Side-chain replacements in a nanobody against Malacoplasma iowae acyl carrier protein

The nanobody covers a largely helical surface of the acyl carrier protein from Malacoplasma iowae. Two helical stretches and the loop between them present a mixture of nonpolar side chains, acidic groups and serines. All structures and binding effects described here come from computation, and none has been measured.

Target sequence: MNIKNDVIKIIKNELNIDLNEKKMGINFKEFGVDSLEIMELIIKIESEFDLSFPDDELLKLKTVNDLIGLIEQIKK

Starting nanobody sequence: QVQLVESGGGLVQAGGSLRLSCAASGSIASRNYSGWYRQAPGKQRELVATITDGGLAVYADSVKGRFTISRDNAKNTVYLQMNSLKPEDTAVYYCRHVDIPGGSSYEYWGQGTQVTVSS

Backbone model:
Amino acid sequence: MNIKNDVIKIIKNELNIDLNEKKMGINFKEFGVDSLEIMELIIKIESEFDLSFPDDELLKLKTVNDLIGLIEQIKK
Amino acid sequence: QVQLVESGGGLVQAGGSLRLSCAASGSIASRNYSGWYRQAPGKQRELVATITDGGLAVYADSVKGRFTISRDNAKNTVYLQMNSLKPEDTAVYYCRHVDIPGGSSYEYWGQGTQVTVSS
């Protein structure tokens, strides 16, 4: 299982965005993803990875790297 | 299965308020998302607001500060309080509910309720 590659694929499919290493660390809204689109992405991630994010952790998500880190933390 | 019943739409003058309700019946997963979409004539359906089972709410920029989504988990009901209504808010409003019961997601929609804002 490669969480990073799976997340990149889901973002491509849901948001039609190709990620590179630079975009992994910048804020979602800097490449045009608004708060509602993030929530739709979260729904897909929770389903695909069979997990639930705590709401207080959702409030902190700003980057793709944040999302990947949170998935890794929950699955550990 | 989940069934959604919307209510509270109607005709209102600009500057007025309406409160939409969406009552869910059936078996609801503990992890879920509810929200409101709207569709104006000739336009694509757009997401207006979404709320988690824990009450975390997110809004479209066009409605921030005017609309408030909330929920009453004891009644399995989601509300959209719409204040300072504008003619451009005129649309059919649809309740949407997404259950995530582990490894899957299930999406449900209401039949829609008309909101008409006269100038």
């Amino acid at each position: 299982m490669n969480i990073k590659n799976d997340v990149i694929k889901i973002i491509k499919n849901e948001l039609n965005i190709d990620l590179n290493e630079k975009k992994m660390g910048i804020n979602f809204k800097e490449f045009g993803v608004d708060s509602l689109e993030i929530m739709e992405l979260i729904i897909k991630i929770e389903s695909e990875f069979d997990l639930s994010f705590p709401d207080d952790e959702l409030l902190k998500l700003k980057t793709v790297n944040d999302l990947i880190g949170l998935i890794e933390q929950i699955k550990k | 299965q989940v069934q959604l019943v919307e209510s509270g739409g109607g005709l209102v003058q600009a500057g007025g308020s309406l409160r939409l309700s969406c009552a869910a019946s059936g078996s609801i997963a503990s992890r879920n998302y509810s929200g409101w979409y709207r569709q104006a004539p000739g336009k694509q359906r757009e997401l207006v607001a979404t709320i988690t089972d824990g009450g975390l709410a997110v809004y479209a920029d066009s409605v921030k500060g005017r609309f408030t989504i909330s929920r009453d988990n004891a009644k399995n009901t989601v509300y959209l309080q719409m204040n300072s209504l504008k003619p451009e808010d005129t649309a059919v409003y649809y309740c949407r509910h997404v259950d995530i019961p582990g490894g899957s997601s299930y999406e449900y929609w209401g039949q829609g309720t008309q909101v008409t804002v006269s100038s």

Residues are numbered sequentially along each chain, without an antibody numbering scheme. Replacements are always in the binder, whose variable loops are CDR1, CDR2 and CDR3. Each candidate is built on and compared with the parent, the leading design at that point.

The first candidate is p.Arg31Glu + p.Gly54Thr + p.Arg96Ala. In CDR1, Arg31 forms salt bridges with target Glu46 and Asp55, lies against Ser52 and hydrogen-bonds to the Phe53 backbone. Gly54 in CDR2 grazes target Asp55, and Arg96 in CDR3 pairs with target Glu40. Predicted binding is greatly reduced, and the parent stays. No reliable binding mode emerges, plausibly because the salt bridges vanish and a new negative charge faces acidic residues.

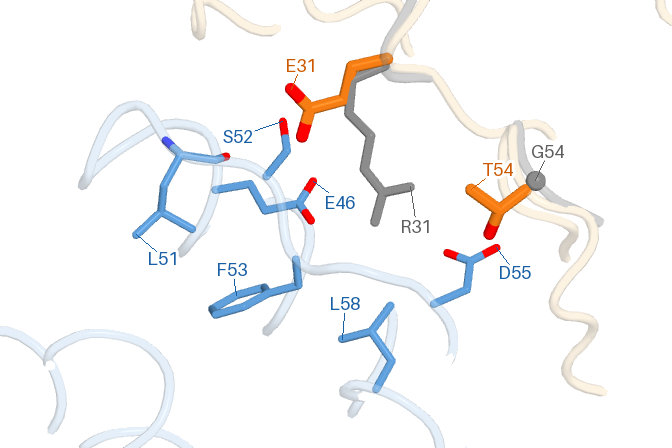
p.Arg31Glu + p.Gly54Thr overlaid on the parent pose near target Glu46, Ser52 and Asp55, with old side chains gray, new ones orange and target residues blue. Each close-up shows one of several predicted models, with close polar atoms joined by dashes; some don't hold up in repeat predictions, and the text doesn't count them.

In p.Arg31Lys + p.Tyr59Phe + p.Gly102Ala, the same arginine changes along with Tyr59 (CDR2) and Gly102 (CDR3), which brush target Leu36 and Asp50, respectively. The candidate scores below the parent and is dropped. Lys31 keeps the Glu46 bridge and Phe53 bond and hydrogen-bonds to Ser52, but loses Asp55. With the other positions still marginal, the likely cause is that lysine's compact amino group cannot span the acids as arginine does.

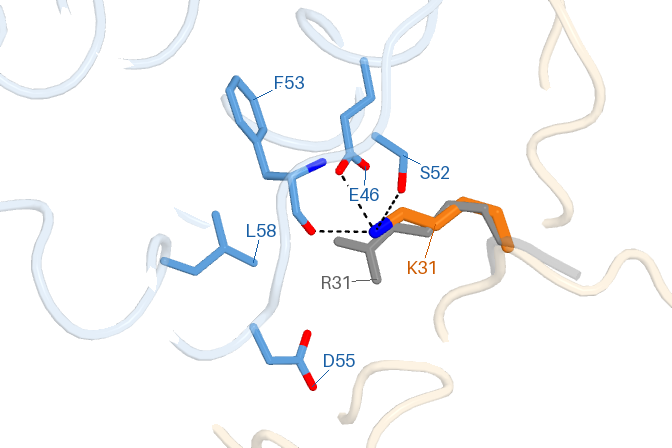
p.Arg31Lys beside target Glu46, Ser52, Phe53 and Asp55.

The candidate p.Ile100Leu + p.Ser105Tyr alters CDR3, where Ile100 rests against target Ile43 and Glu46 and Ser105 just reaches Ser47. Predicted binding is improved, and this becomes the parent. Leu100 keeps the same partners, while Tyr105 lies across target Ile43, Lys44 and Ser47. The ring's added coverage may explain the gain, although neither replacement is tested alone.

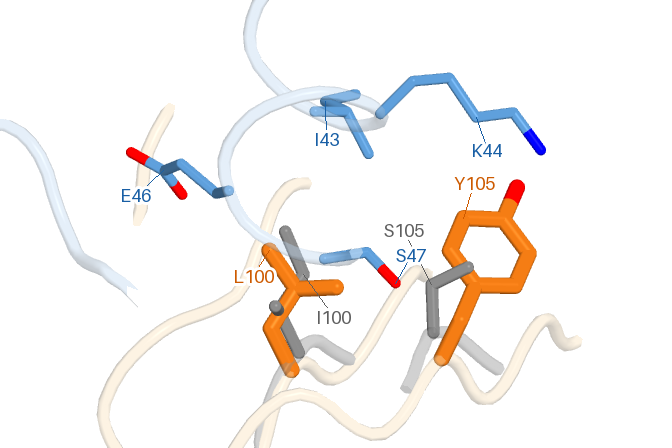
p.Ile100Leu + p.Ser105Tyr with target Ile43, Lys44, Glu46 and Ser47.

Next, p.Thr52Ile + p.Arg96Val + p.Gly102Ile replaces the CDR2 threonine that touches and hydrogen-bonds to target Asp55, the arginine paired with Glu40, and the glycine near Asp50. The predicted effect is strongly negative, so the parent is kept. The binder cannot be placed with confidence, perhaps because nonpolar side chains leave the target's carboxylates without partners.

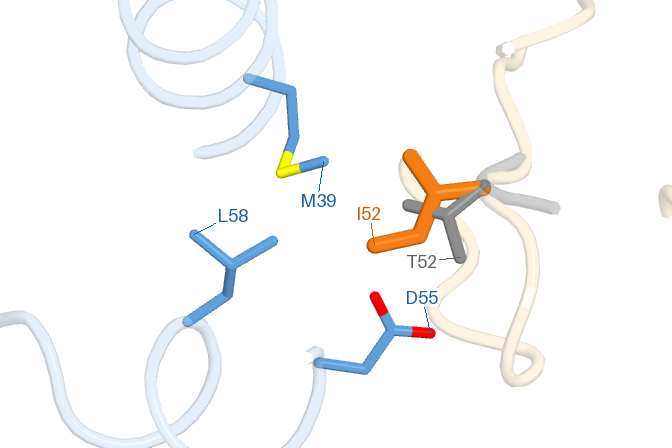
p.Thr52Ile overlaid on the parent pose near target Met39, Asp55 and Leu58.

With p.Thr52Tyr + p.Leu56Ile + p.Tyr105Ala, Thr52 at target Asp55 changes again. So do Leu56 in CDR2, which contacts target Asp55, Leu58 and Leu59, and Tyr105, which covers Ile43, Lys44 and Ser47. The set is predicted to destabilize the complex severely and is discarded. The pose is uncertain, leaving crowding in CDR2 and loss of the CDR3 ring as possible causes.

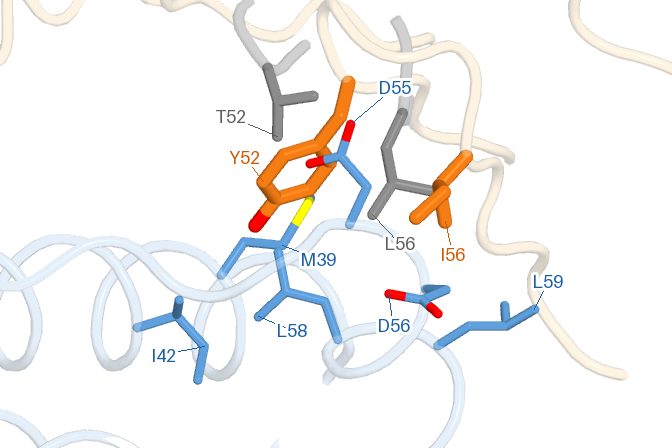
p.Thr52Tyr + p.Leu56Ile near target Met39, Asp55, Leu58 and Leu59.

The pair p.Tyr33Glu + p.Arg96Leu removes the bridge to target Glu40 and a CDR1 ring that lies on target Met39, Ile43 and Glu46, hydrogen-bonding to the last. Predicted affinity is much lower, and the parent stands. No dependable pose results. Both replacements make the binder more negative opposite an acidic helix, and glutamate probably suits the nonpolar patch poorly.

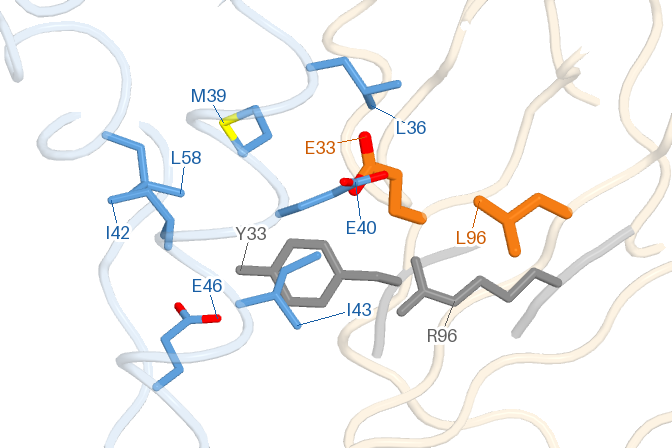
p.Tyr33Glu + p.Arg96Leu near target Met39, Glu40, Ile43 and Glu46.

In p.Val58Tyr + p.Gly103Gln, the outgoing CDR2 valine contacts target Ser35, Leu36 and Met39, and the CDR3 glycine hydrogen-bonds through its backbone to target Ser47 and Asp50. This candidate scores far below the parent and is set aside. Tyr58 loses Leu36, while Gln103 gives up the glycine's bonds, touching Asp50 and bonding to the target Glu48 backbone instead. Binder framework residue Tyr37 gains a hydrogen bond to target Glu40. The larger side chains may disturb a close fit.

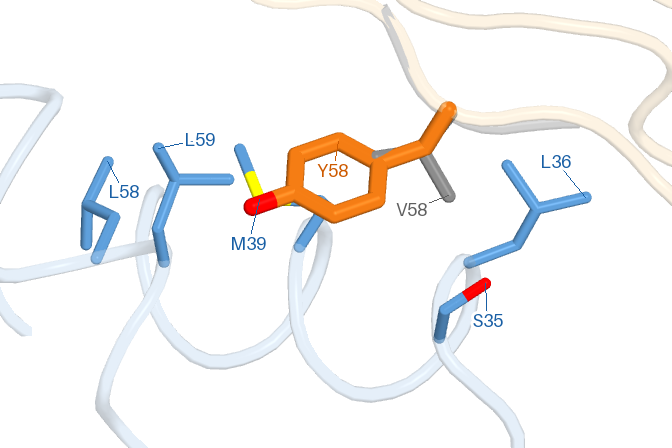
p.Val58Tyr beside target Ser35, Leu36 and Met39.

The combination p.Tyr33His + p.Leu100Val changes the ring over target Met39, Ile43 and Glu46 and the leucine against Ile43 and Glu46. Predicted binding is reduced, leaving the parent in place. His33 retains Ile43 and the Glu46 hydrogen bond but loses Met39, and Val100 only skims target Glu46 and Leu51. Reduced nonpolar coverage is the likely cost.

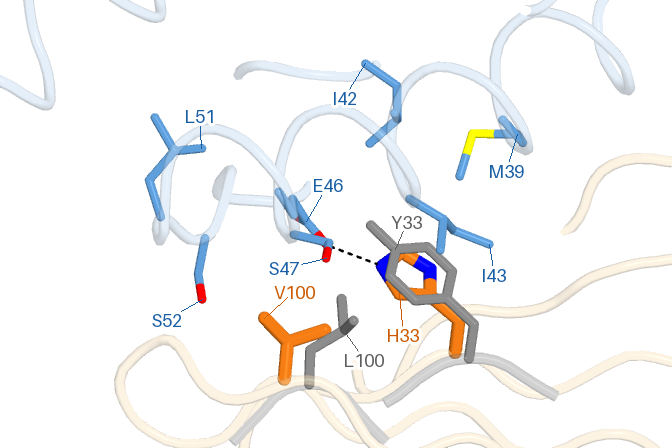
p.Tyr33His + p.Leu100Val with target Met39, Ile43, Glu46 and Leu51.

Another candidate, p.Tyr33Trp + p.Leu56Ile, alters that ring together with the leucine on target Asp55, Leu58 and Leu59. Its predicted effect is strongly negative, and it is not retained. Trp33 reaches target Met39, Ile42, Ile43 and Leu58 but leaves Glu46, and Ile56 loses Leu58. Binder Tyr37 bonds to target Glu40, but binder Thr52 no longer nestles against Asp55. Either the bulkier ring or the shifted branch point may unsettle CDR2.

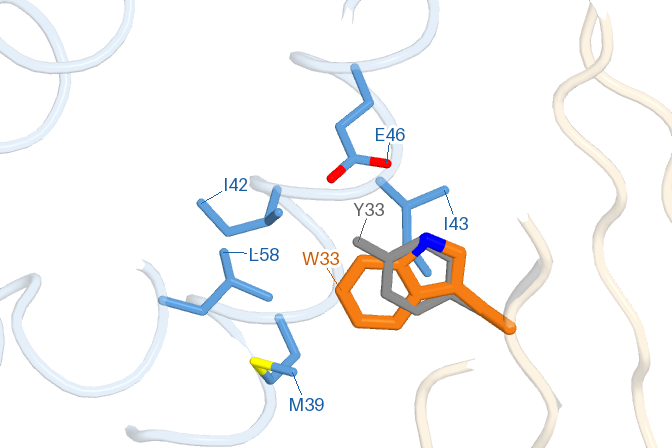
p.Tyr33Trp among target Met39, Ile42, Ile43, Glu46 and Leu58.

In p.Tyr33Phe + p.Val58Ala + p.Val98Ile, Tyr33 loses the hydroxyl that bonds to target Glu46, Val58 shrinks beside target Ser35, Leu36 and Met39, and Val98 in CDR3, at the edge of target Ile43, grows. The set is predicted to stabilize the complex and becomes the parent. Phe33 and Ala58 keep their predecessors' packing partners, Ile98 sits against Ile43, and binder Tyr37 bonds to target Glu40. The hydroxyl appears dispensable, and fuller coverage of Ile43 may contribute.

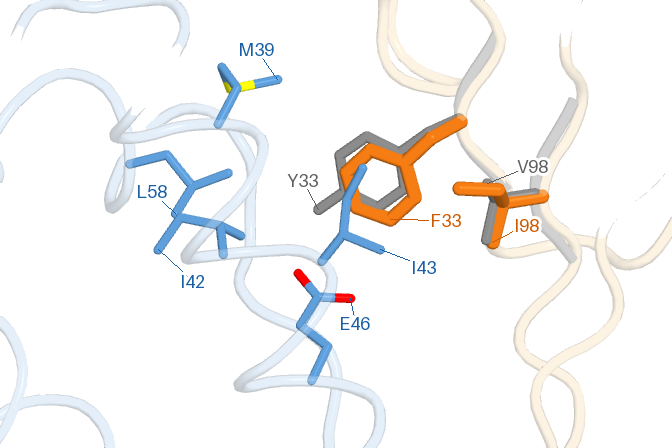
p.Tyr33Phe + p.Val98Ile with target Met39, Ile42, Ile43 and Glu46.

The pair p.Ala58Val + p.Ser104Arg restores valine beside target Ser35, Leu36 and Met39 and replaces a CDR3 serine that lacks persistent contact. Predicted binding is essentially unchanged, so the parent remains. Val58 has the same partners as alanine, Arg104 grazes target Ser47, and the binder Gly103 backbone gains a bond to that serine. Position 58 seems to accept either small side chain.

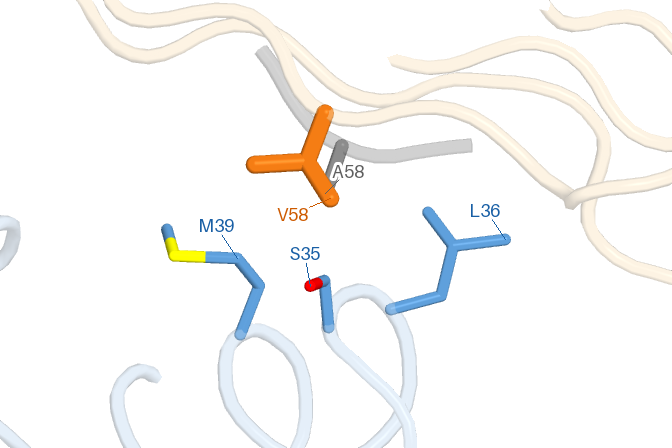
p.Ala58Val beside target Ser35, Leu36 and Met39.

With p.Arg31Leu + p.Tyr59Thr, the arginine engaging target Glu46, Ser52, Phe53 and Asp55 changes along with a tyrosine lightly touching Ser35 and Leu36. Predicted affinity is far lower, and the candidate is dropped. Its placement is unreliable. Leucine can form neither salt bridges nor side-chain hydrogen bonds, making position 31 the likelier cause.

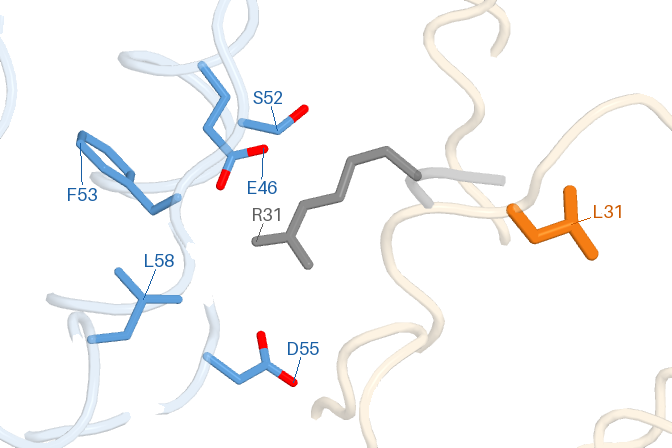
p.Arg31Leu overlaid on the parent pose near target Glu46, Ser52, Phe53 and Asp55.

The candidate p.Thr52Asp + p.Leu56Ile + p.Ala58Pro is confined to CDR2. Thr52 and Leu56 both meet target Met39 and Asp55, with Leu56 extending to Leu58 and Leu59, while Ala58 meets Ser35, Leu36 and Met39. It scores far below the parent, which is kept. No trustworthy pose is found. Aspartate may repel target Asp55, and isoleucine or proline may distort the local fit.

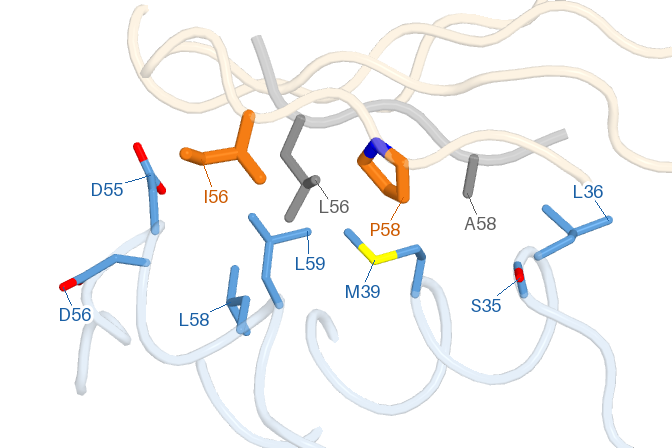
p.Leu56Ile + p.Ala58Pro near target Ser35, Leu36, Met39, Leu58 and Leu59.

In p.Leu56Ile + p.Tyr105Val, the same leucine changes with Tyr105, which in this parent rests only on target Ser47. Predicted binding is sharply reduced, and neither replacement is kept. Ile56 loses target Met39 and Leu58, and Val105 scarcely reaches Ser47. Binder Phe33 gains target Ile42, but Thr52 again loses its packing against Asp55. Every candidate with Ile56 has fared much worse, suggesting that leucine's shape matters, although the replacement never appears alone.

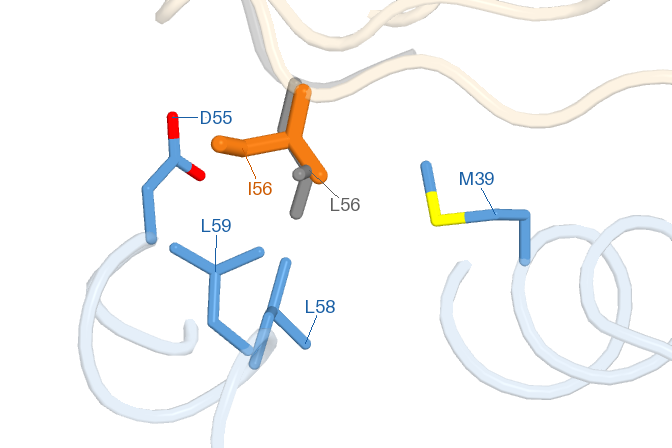
p.Leu56Ile with target Met39, Asp55, Leu58 and Leu59.

Next, p.Thr52Val + p.Gly102Asp replaces the threonine that touches target Met39 and bonds to Asp55, and the glycine bordering Asp50. The pair is predicted to destabilize the complex greatly, so the parent stays. The binding mode is unresolved. Valine resembles threonine in shape but lacks its hydroxyl, and Asp102 brings like charge toward target Asp50; either could be responsible.

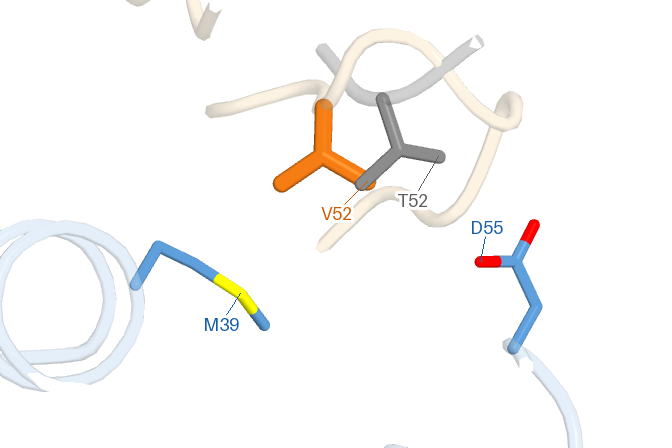
p.Thr52Val beside target Met39 and Asp55.

The set p.Ser30Arg + p.Ser34Thr + p.Gly102Arg changes CDR1 serines with no lasting target contact and the glycine near target Asp50. The predicted effect is positive, and this becomes the parent. Arg30 and Thr34 still lack steady contact, Arg102 only brushes Asp50, and binder Phe33 gains target Ile42. These contacts explain little, though added positive charge may attract the acidic surface at longer range.

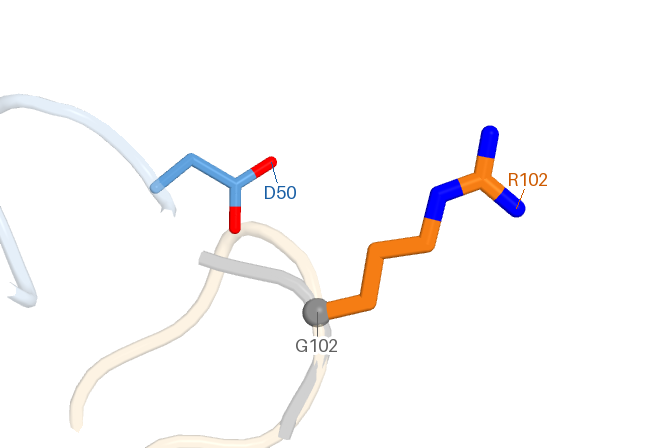
p.Gly102Arg near target Asp50.

In p.Phe33Tyr + p.Leu56Asn, the ring on target Met39, Ile42, Ile43 and Glu46 regains its hydroxyl, and the leucine on Asp55, Leu58 and Leu59 turns polar. Predicted affinity is much lower, and the parent is retained. No credible pose emerges. Earlier parents accommodate Tyr33, so asparagine's poor match to the target leucines is the likelier cause.

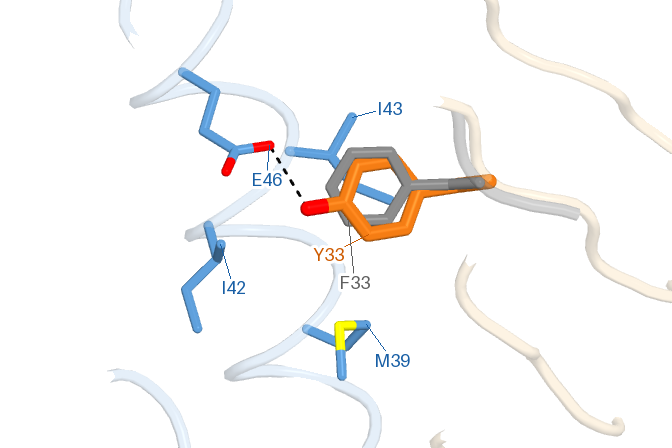
p.Phe33Tyr near target Met39, Ile42, Ile43 and Glu46.

The pair p.Gly54Ser + p.Ala58Gly adds a side chain where glycine skirts target Asp55 and removes the methyl group against target Ser35 and Leu36. It scores far below the parent and is discarded. The pose is indeterminate. Position 54 may need glycine's backbone freedom, or Gly58 may lose packing and loosen CDR2.

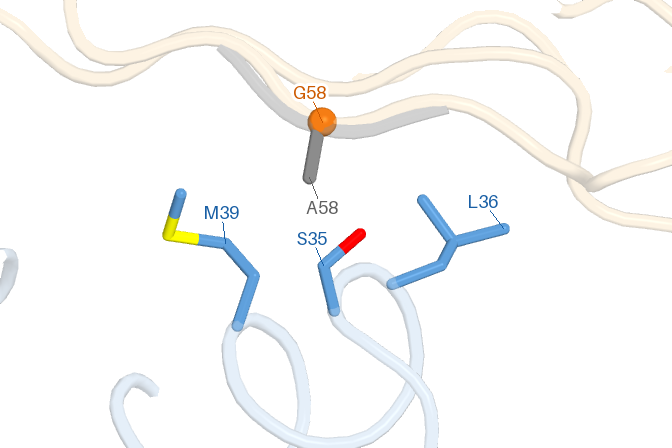
p.Ala58Gly overlaid on the parent pose near target Ser35, Leu36 and Met39.

The best design carries p.Ser30Arg + p.Tyr33Phe + p.Ser34Thr + p.Val58Ala + p.Val98Ile + p.Ile100Leu + p.Gly102Arg + p.Ser105Tyr. Its predicted binding is greatly improved over the starting design, and its interface is modelled with confidence.

Final nanobody sequence: QVQLVESGGGLVQAGGSLRLSCAASGSIARRNFTGWYRQAPGKQRELVATITDGGLAAYADSVKGRFTISRDNAKNTVYLQMNSLKPEDTAVYYCRHIDLPRGSYYEYWGQGTQVTVSS

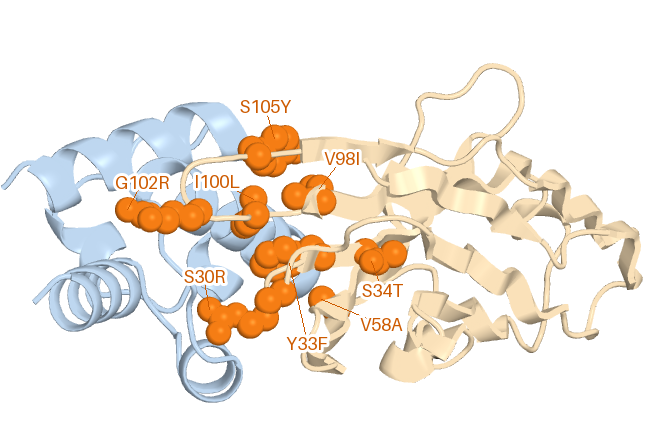
The final complex, with the target pale blue, the binder pale orange and side chains that differ from the start as orange spheres.

The predictions favor a binder that gives this target's acids complementary partners. These are arginine at 31 for target Glu46 and Asp55, arginine at 96 for Glu40, and threonine's small hydroxyl-bearing side chain at 52 for Asp55. Binder Tyr37 and the Gly103 backbone add hydrogen bonds to target Glu40 and Asp50, respectively.

Between the acids, the predictions favor well-fitted nonpolar groups: phenylalanine at 33 over target Met39, Ile42 and Ile43, leucine at 56 against Leu58 and Leu59, and alanine or valine at 58 beside Leu36. Binder Ile98 covers target Ile43, Leu100 lies along Glu46, and Leu47 and Thr50 flank Leu36. Tyr105 and the peripheral arginines accompany gains, but their individual roles are uncertain.

Because replacements always come in groups, the cautions are inferences. The predictions disfavor adding acids near the target's acids, replacing Arg31, Thr52, Leu56 or Arg96, adding side chains at Gly54 or Gly103, and moving far from the favored sizes at 33 and 58.